# Antibody Fv design against a BON domain-containing protein from Planctomycetota

Target sequence: MQYRWSTQSSDTKEQKPGELSDLVERIEKALSRNPYVPKRRLRIETHDGRVVVRGVVHSYFQKQMVQETLRKVEGIEEICNELEVASR

Starting Fv, with heavy (HC) and light (LC) chains each numbered sequentially: VH: QVQLVQSGAEVKKPGASVKVSCKASGYTLDKFLIHWVRQAPGQRLEWMGWILFALDLEKYSQKFQGRVTITRDTSASTAYMELSSLRSEDTAVYYCAGQGADPDGPPALAYWGQGTLVTVSS VL: DIQMTQSPSTLSASVGDRVTITCRASQSISNYLAWYQQKPGKAPKLLIYDASKLQSGVPSRFSGSGSGTEFTLTISSLQPDDFATYYCQQYYSASVTFGQGTKVEIK

Predicted structure:
Amino acid sequence: MQYRWSTQSSDTKEQKPGELSDLVERIEKALSRNPYVPKRRLRIETHDGRVVVRGVVHSYFQKQMVQETLRKVEGIEEICNELEVASR
Amino acid sequence: QVQLVQSGAEVKKPGASVKVSCKASGYTLDKFLIHWVRQAPGQRLEWMGWILFALDLEKYSQKFQGRVTITRDTSASTAYMELSSLRSEDTAVYYCAGQGADPDGPPALAYWGQGTLVTVSS
Amino acid sequence: DIQMTQSPSTLSASVGDRVTITCRASQSISNYLAWYQQKPGKAPKLLIYDASKLQSGVPSRFSGSGSGTEFTLTISSLQPDDFATYYCQQYYSASVTFGQGTKVEIK
């Protein structure tokens, strides 16, 4: 007996696995288009419209820039910005 | 070299709005933050906000949140700053300034417009 | 916001003097600090970025030092063209802030 997976699978066809892939694609596109976002040092995870970002940045400017970029992406319900700010 | 050219001086009454333009010439602004900075007579430089031209992404100083709107027109390589509910304390020279993202260039405000005097008087 | 405090507010000096201006941040900003020169009626001009890097075209008598919370701008031998107001500015945060300025005047 297969138990129910994540919550989005029980609602509409817009919550199919392809829709989560679309969210990841939108996030990656937005971050890649921002020249002030460090691209190779970020780890992005999505869970039911919740986005968690981890990694090390070198200023609050970079951390804030990631936050502002994600805030503009459609389909994100919550941003957990766990980037650590460390000296260069 | 980026050259930023601003619109001309304006005289406004209290309660009005002003919209100042900042046009880049010779280059595109795709990889620039365009900042707006004002300076009242004899006073310090005061940051108002910026726009990332490529993404139409903006951030405002807490002091001006709710009164300032920064926008862009990509086809004209132009940024705009609009300040509403003007008061006499808003009399200042308003500058646009560019921060480039080029790893070979300075990450500071290397490019400045000539400034736009806005006078608010009753 | 990160507050930037300059000292002195005004400095009187003669041509040839060594001039030192300080800038203190309310929290560490690493080396994300710039210095600007401004003359009356003109836009600011970038002198120093990343605390100590000289902007292209700026005379070598200008130098910057410091990191963390305390920074200095030094003019090794003041020239007539150097009488101006100087501002520090942090870009550690996306909400940038400027110091109050230091006016360098003829003694």

All structures and binding effects described here were predicted by computation, and none was measured in a laboratory.

## The antibody loops around the target's Tyr36 and Lys72

In trial 1, the predicted binding outcome for HC Leu55→Ile + HC Pro107→Leu + LC Ser93→Thr, with the starting design as the point of comparison, was a gain. HC Ile55 lay against target Arg33 and Asn34, as leucine had. HC Leu107 reached target Tyr36 and Phe61, where proline had made no lasting contact, and LC Thr93 traded a hydrogen bond to target Gln64 for packing against Tyr60. Covering more aromatic surface may have helped, though no substitution was tested alone. This design became the reference, the best so far, on which trials were built until another replaced it.

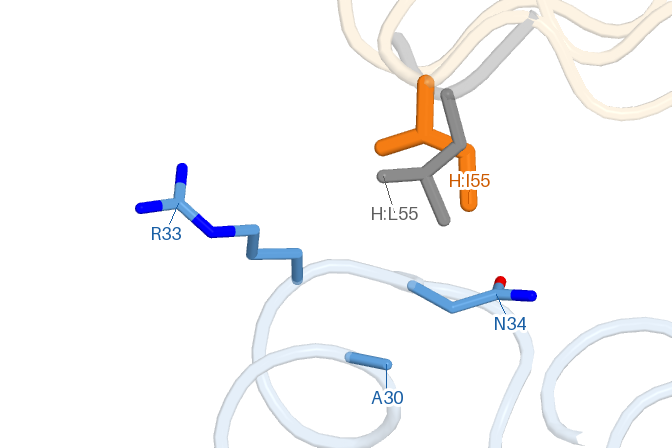
HC Leu55→Ile beside target Ala30, Arg33 and Asn34, with the old side chain in gray, the new in orange and the target in blue. Each close-up shows one of several predicted models, with close polar atoms joined by dashes; the text goes by what most predictions agree on, which may be fewer bonds.

In trial 2, incorporating HC Glu58→Gln was predicted to leave affinity about the same, and it was not kept. The CDR-H2 salt bridge to target Lys72 disappeared, while the HC Asp56 backbone gained a hydrogen bond to that lysine, possibly compensating.

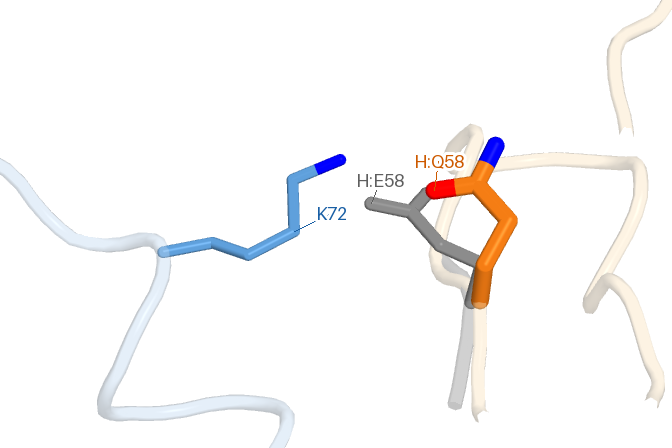
HC Glu58→Gln near target Lys72.

In trial 3, HC Leu52→Tyr + HC Pro103→Trp sharply weakened predicted binding. Both old residues had rested on target Pro35 and Tyr36. HC Tyr52 added contact with Asn34 and a hydrogen bond to the Arg33 backbone, while HC Trp103 left Pro35 and spread over Tyr36, Val37, Pro38, Val57 and Gln62. The extra contacts did not explain the loss, although one or both rings may have been too bulky for this target loop.

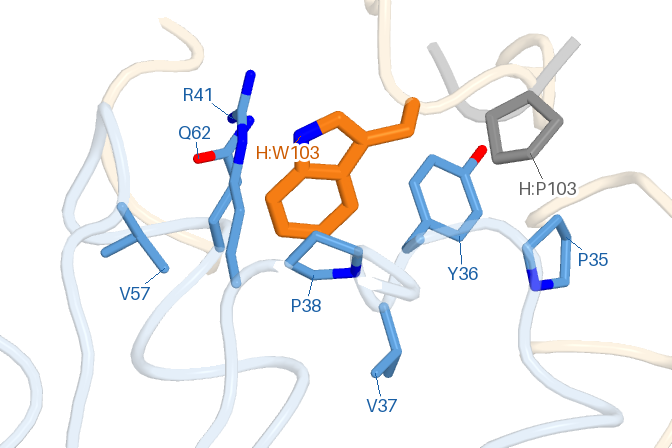
HC Pro103→Trp among target Pro35, Tyr36, Val37, Pro38, Val57 and Gln62, with the old binder overlaid on the new pose.

## CDR-L3, CDR-H3 and the target's Phe61 helix

In trial 4, the predicted outcome for LC Ala94→Thr, relative to the reference, was a gain. Alanine had touched target Phe61 and Gln64 and hydrogen-bonded to Gln64 through its backbone. Threonine preserved all this, added a side-chain hydrogen bond to Gln64 and reached Met65. Its hydroxyl and methyl seemed to suit a site that was partly polar and partly greasy. This design became the reference.

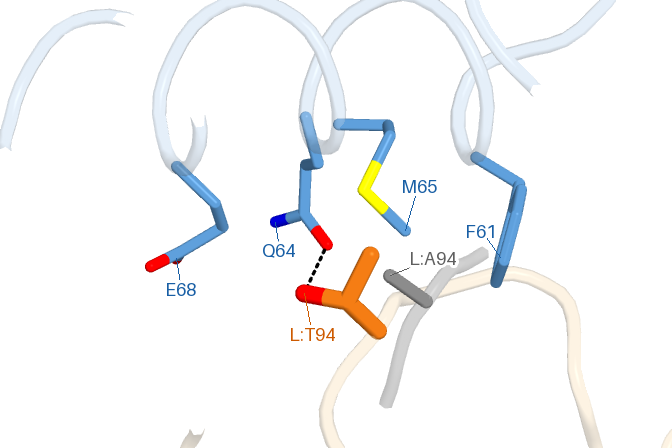
LC Ala94→Thr beside target Phe61, Gln64, Met65 and Glu68.

In trial 5, incorporating LC Thr94→Ser was predicted to reduce affinity. Serine maintained the hydrogen bonding to target Gln64 but fell short of Met65, and neighbouring LC Thr93 lost contact with Gln64. The hydroxyl alone was apparently not enough, which pointed to a role for the methyl group.

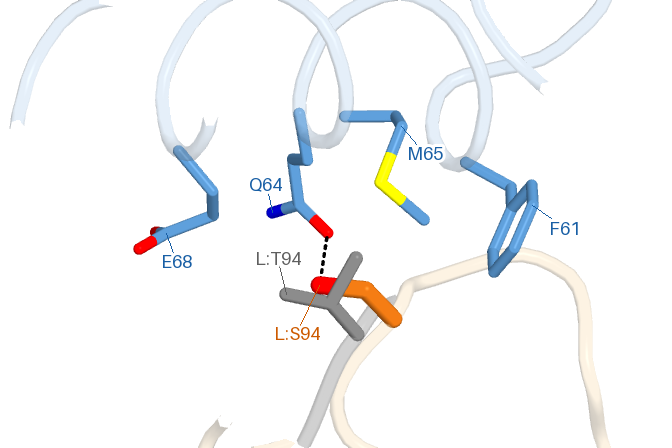
LC Thr94→Ser beside target Phe61, Gln64, Met65 and Glu68.

In trial 6, LC Tyr91→Lys left predicted binding essentially as it was, and the reference stood. Both side chains only grazed target Phe61, suggesting that this position contributed little directly.

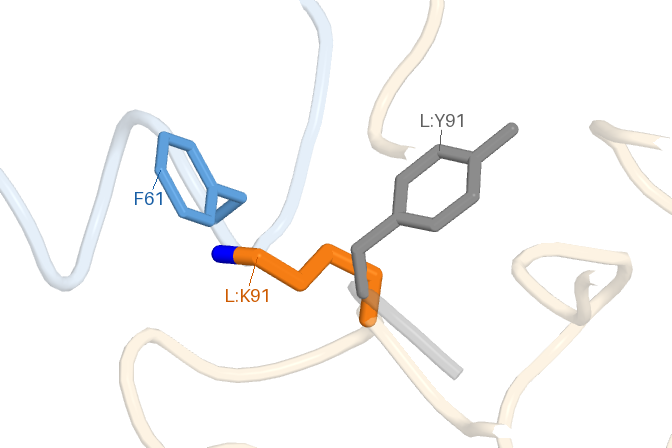
LC Tyr91→Lys near target Phe61.

In trial 7, the predicted outcome for HC Leu107→Ser was a wash, so leucine stayed. Serine gave up the CDR-H3 contacts that leucine had made with target Tyr36 and Phe61. HC Pro106 came to rest on Phe61, perhaps covering for it.

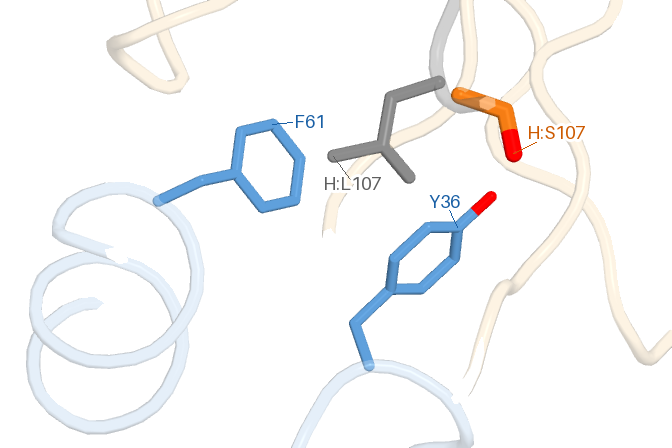
HC Leu107→Ser near target Tyr36 and Phe61.

In trial 8, incorporating LC Thr93→Ile was predicted to lower affinity. Both residues lay against target Tyr60 and Gln64, so the contacts offered no explanation. A small polar side chain may simply have suited the spot better than a larger nonpolar one.

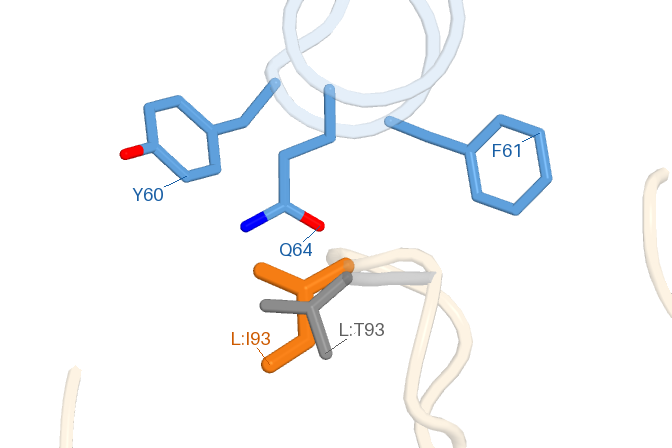
LC Thr93→Ile beside target Tyr60, Phe61 and Gln64.

## The heavy-chain loops and their CDR-L3 neighbours

In trial 9, HC Leu57→Glu + LC Tyr91→Asn weakened predicted binding. HC Leu57 had lain against target Glu68 and Lys72. Glutamate retained those contacts and added hydrogen bonds to Thr69, while LC Asn91 remained at the fringe of target Phe61. Placing an acid beside Glu68 may have cost more than the new bonds returned, but the two substitutions could not be separated.

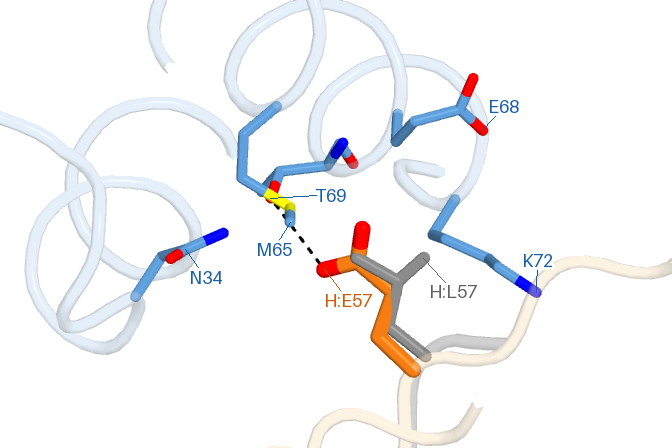
HC Leu57→Glu among target Asn34, Met65, Glu68, Thr69 and Lys72.

In trial 10, the predicted outcome for HC Asp56→Ser + HC Pro103→Arg was no real change, and neither was kept. HC Asp56 had only brushed target Lys72, and serine made no lasting contact. HC Arg103 abandoned proline's packing on target Pro35 and Tyr36 and skimmed His58 and Gln62. HC Pro106 again settled on target Phe61, which may have offset this.

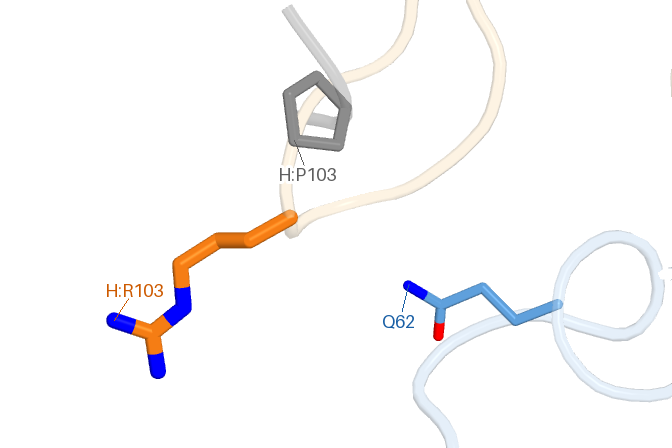
HC Pro103→Arg near target Gln62, with the old binder overlaid on the new pose.

In trial 11, incorporating HC Trp50→Asp + HC Ile55→Tyr + LC Thr94→Phe was predicted to reduce affinity greatly. HC Asp50 lost tryptophan's contact with target Met65. LC Phe94 packed where threonine had but made no hydrogen bond to target Gln64, and the salt bridge from HC Lys59 to target Glu68 also broke. HC Tyr55 stayed on target Arg33 and Asn34 and gained a hydrogen bond to the Ala30 backbone. The damage probably lay along the helix carrying Gln64, Met65 and Glu68, though no single substitution could be blamed.

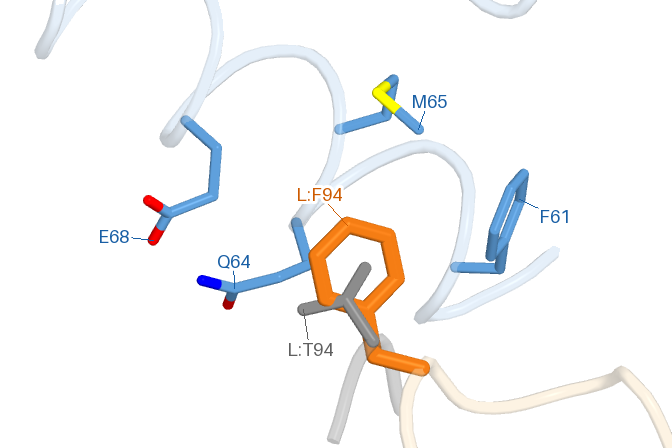
LC Thr94→Phe beside target Phe61, Gln64, Met65 and Glu68.

In trial 12, HC Gly100→Pro + LC Tyr91→Ser strengthened predicted binding. HC Pro100 retained glycine's backbone hydrogen bond to target Tyr36, and LC Ser91, like tyrosine, scarcely met target Phe61. The only new contact was between HC Trp50 and target Glu68. Proline may have stiffened CDR-H3 in a useful shape, or the smaller serine may have let the loops settle. Both were carried into the new reference.

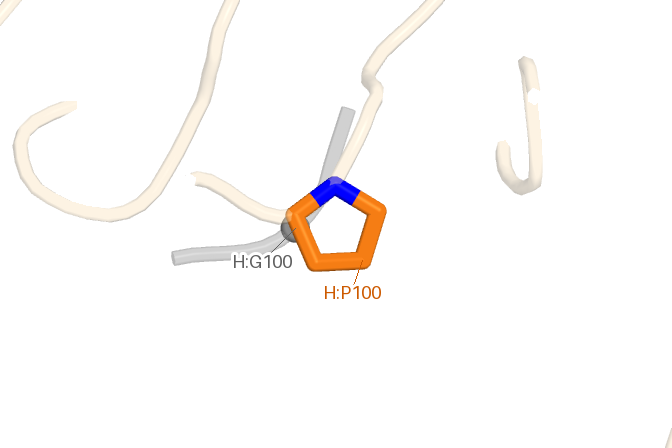
HC Gly100→Pro, with no target residue near enough to be drawn.

## The target's helical face from His58 to Lys72

In trial 13, the predicted outcome for LC Thr94→Leu, compared with the reference, was a loss. Leucine extended the packing to target Glu68 but forfeited threonine's hydrogen bonding to Gln64. LC Tyr92 also exchanged its backbone bond with target Phe61 for one with Gln64. Added nonpolar bulk seemed a poor substitute for threonine's polar fit.

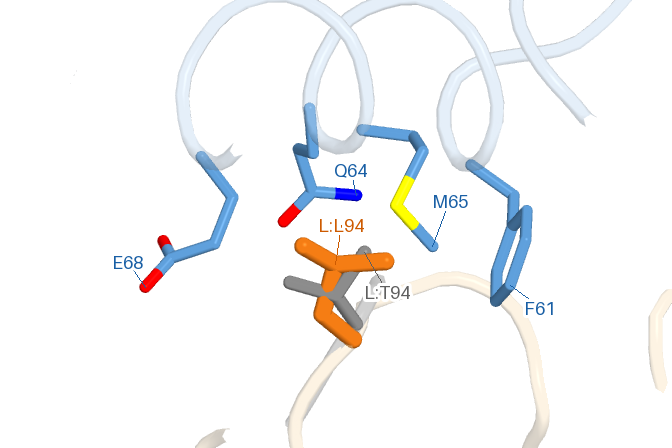
LC Thr94→Leu beside target Phe61, Gln64, Met65 and Glu68.

In trial 14, incorporating HC Leu107→Gly was predicted to reduce affinity. The contact with target Phe61 vanished, and HC Trp50 and HC Pro103 lost their packing on target Glu68 and Tyr36, respectively. Serine had been tolerated here in an earlier reference, so the cost may have come from glycine loosening the loop, or from the lack of any replacement contact on Phe61.

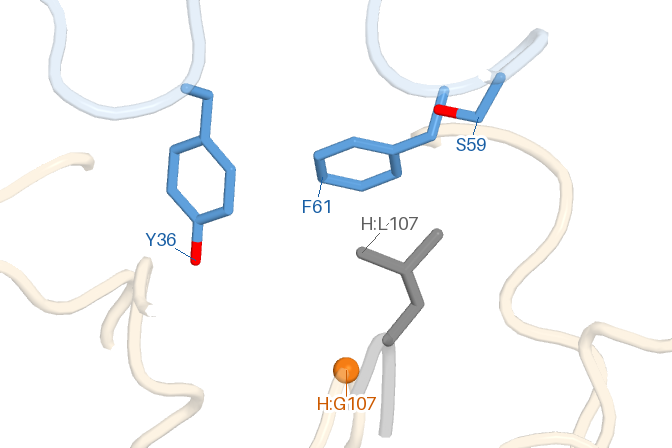
HC Leu107→Gly near target Tyr36, Ser59 and Phe61.

In trial 15, HC Leu57→Arg weakened predicted binding. Leucine had spanned target Glu68, Thr69 and Lys72. Arginine hydrogen-bonded to the Thr69 backbone but packed only against Lys72, a like charge, and formed no salt bridge with Glu68. Together with trial 9, this suggested that an uncharged side chain fitted best between these oppositely charged target residues.

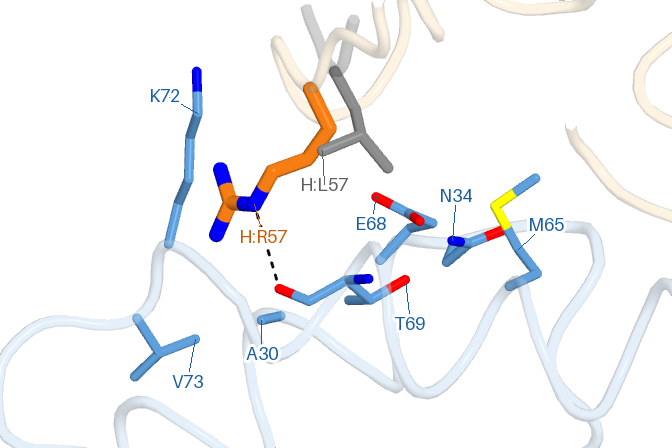
HC Leu57→Arg among target Asn34, Met65, Glu68, Thr69 and Lys72.

In trial 16, the predicted outcome for HC Ile55→Asn + LC Ser91→Tyr + LC Thr94→Met was a large loss. HC Asn55 largely let go of target Arg33 and Asn34, and LC Tyr91 stayed marginal to target Phe61. LC Met94 reached target Glu68 but kept only the backbone bond to Gln64. The pose shifted, and HC Gln99, HC Pro100 and HC Pro103 all lost their hold on target Tyr36. That disruption plausibly drove the loss, but it could not be traced to one substitution.

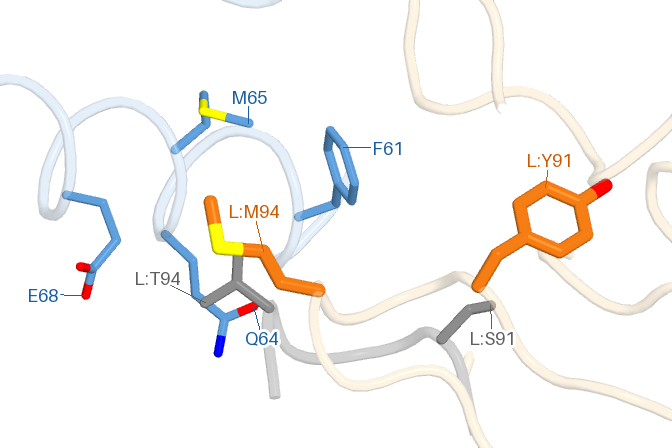
LC Thr94→Met + LC Ser91→Tyr near target Phe61, Gln64, Met65 and Glu68.

In trial 17, incorporating HC Lys59→Pro + LC Tyr32→Phe was predicted to cut affinity sharply. HC Pro59 lost lysine's packing and salt bridge with target Glu68, and may also have distorted CDR-H2. In CDR-L1, LC Phe32 still touched target Ser59 but lacked the hydroxyl that had bonded to the His58 backbone. Either lost polar contact could have mattered.

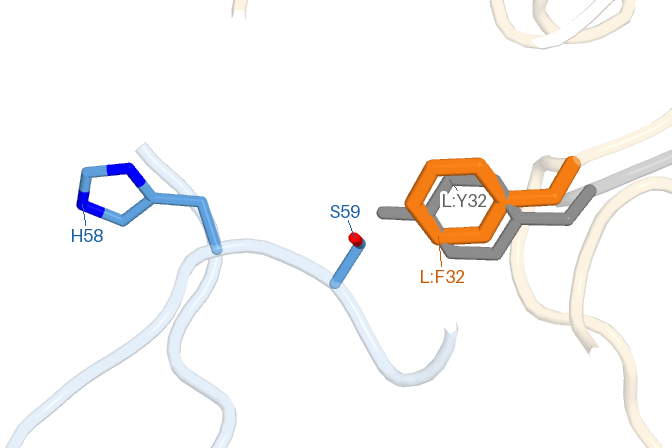
LC Tyr32→Phe beside target His58 and Ser59.

## The whole interface and what the target wants

The best design came from trial 12 and was predicted to bind far better than the start, with a confidently modelled interface. It carried HC Leu55→Ile + HC Gly100→Pro + HC Pro107→Leu + LC Tyr91→Ser + LC Ser93→Thr + LC Ala94→Thr.

Final Fv sequence: VH: QVQLVQSGAEVKKPGASVKVSCKASGYTLDKFLIHWVRQAPGQRLEWMGWILFAIDLEKYSQKFQGRVTITRDTSASTAYMELSSLRSEDTAVYYCAGQPADPDGPLALAYWGQGTLVTVSS VL: DIQMTQSPSTLSASVGDRVTITCRASQSISNYLAWYQQKPGKAPKLLIYDASKLQSGVPSRFSGSGSGTEFTLTISSLQPDDFATYYCQQSYTTSVTFGQGTKVEIK

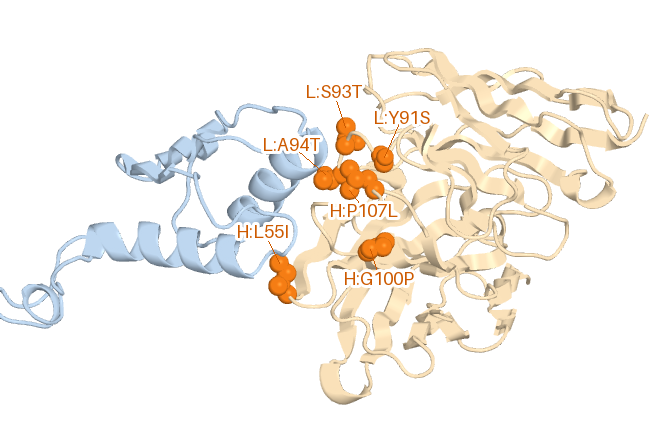
The final complex, with the target in pale blue, the binder in pale orange and side chains that differ from the start as orange spheres.

The predictions favored a binder that held both the target's Pro35–Tyr36 loop and the helical face from Tyr60 to Lys72. On the loop side, the best design used compact nonpolar residues: HC Leu33, Leu52, Ala101 and Pro103 around target Tyr36, and HC Ile55 against target Arg33 and Asn34. HC Gln99 and the HC Pro100 backbone supplied hydrogen bonds to Tyr36.

On the helix, the clearest preference was for threonine at LC 94, with a hydroxyl for target Gln64 and a methyl for Met65. The predictions also favored threonine over isoleucine at LC 93, and leucine over charged residues at HC 57. HC Trp50 on target Met65, HC Lys59 paired with target Glu68 and LC Tyr32 bonded to target His58 looked worth preserving, although each was changed only in combination. The charge at HC 58 appeared dispensable, and LC 91 accepted varied side chains.

Beyond those preferences, the predictions argued against large nonpolar residues at LC 94, glycine at HC 107, and aromatic rings at HC 52 and HC 103 together. Extra contacts alone did not reliably improve predicted binding; the better designs kept their hydrogen bonds to target Tyr36 and Gln64 and added only modest bulk around them.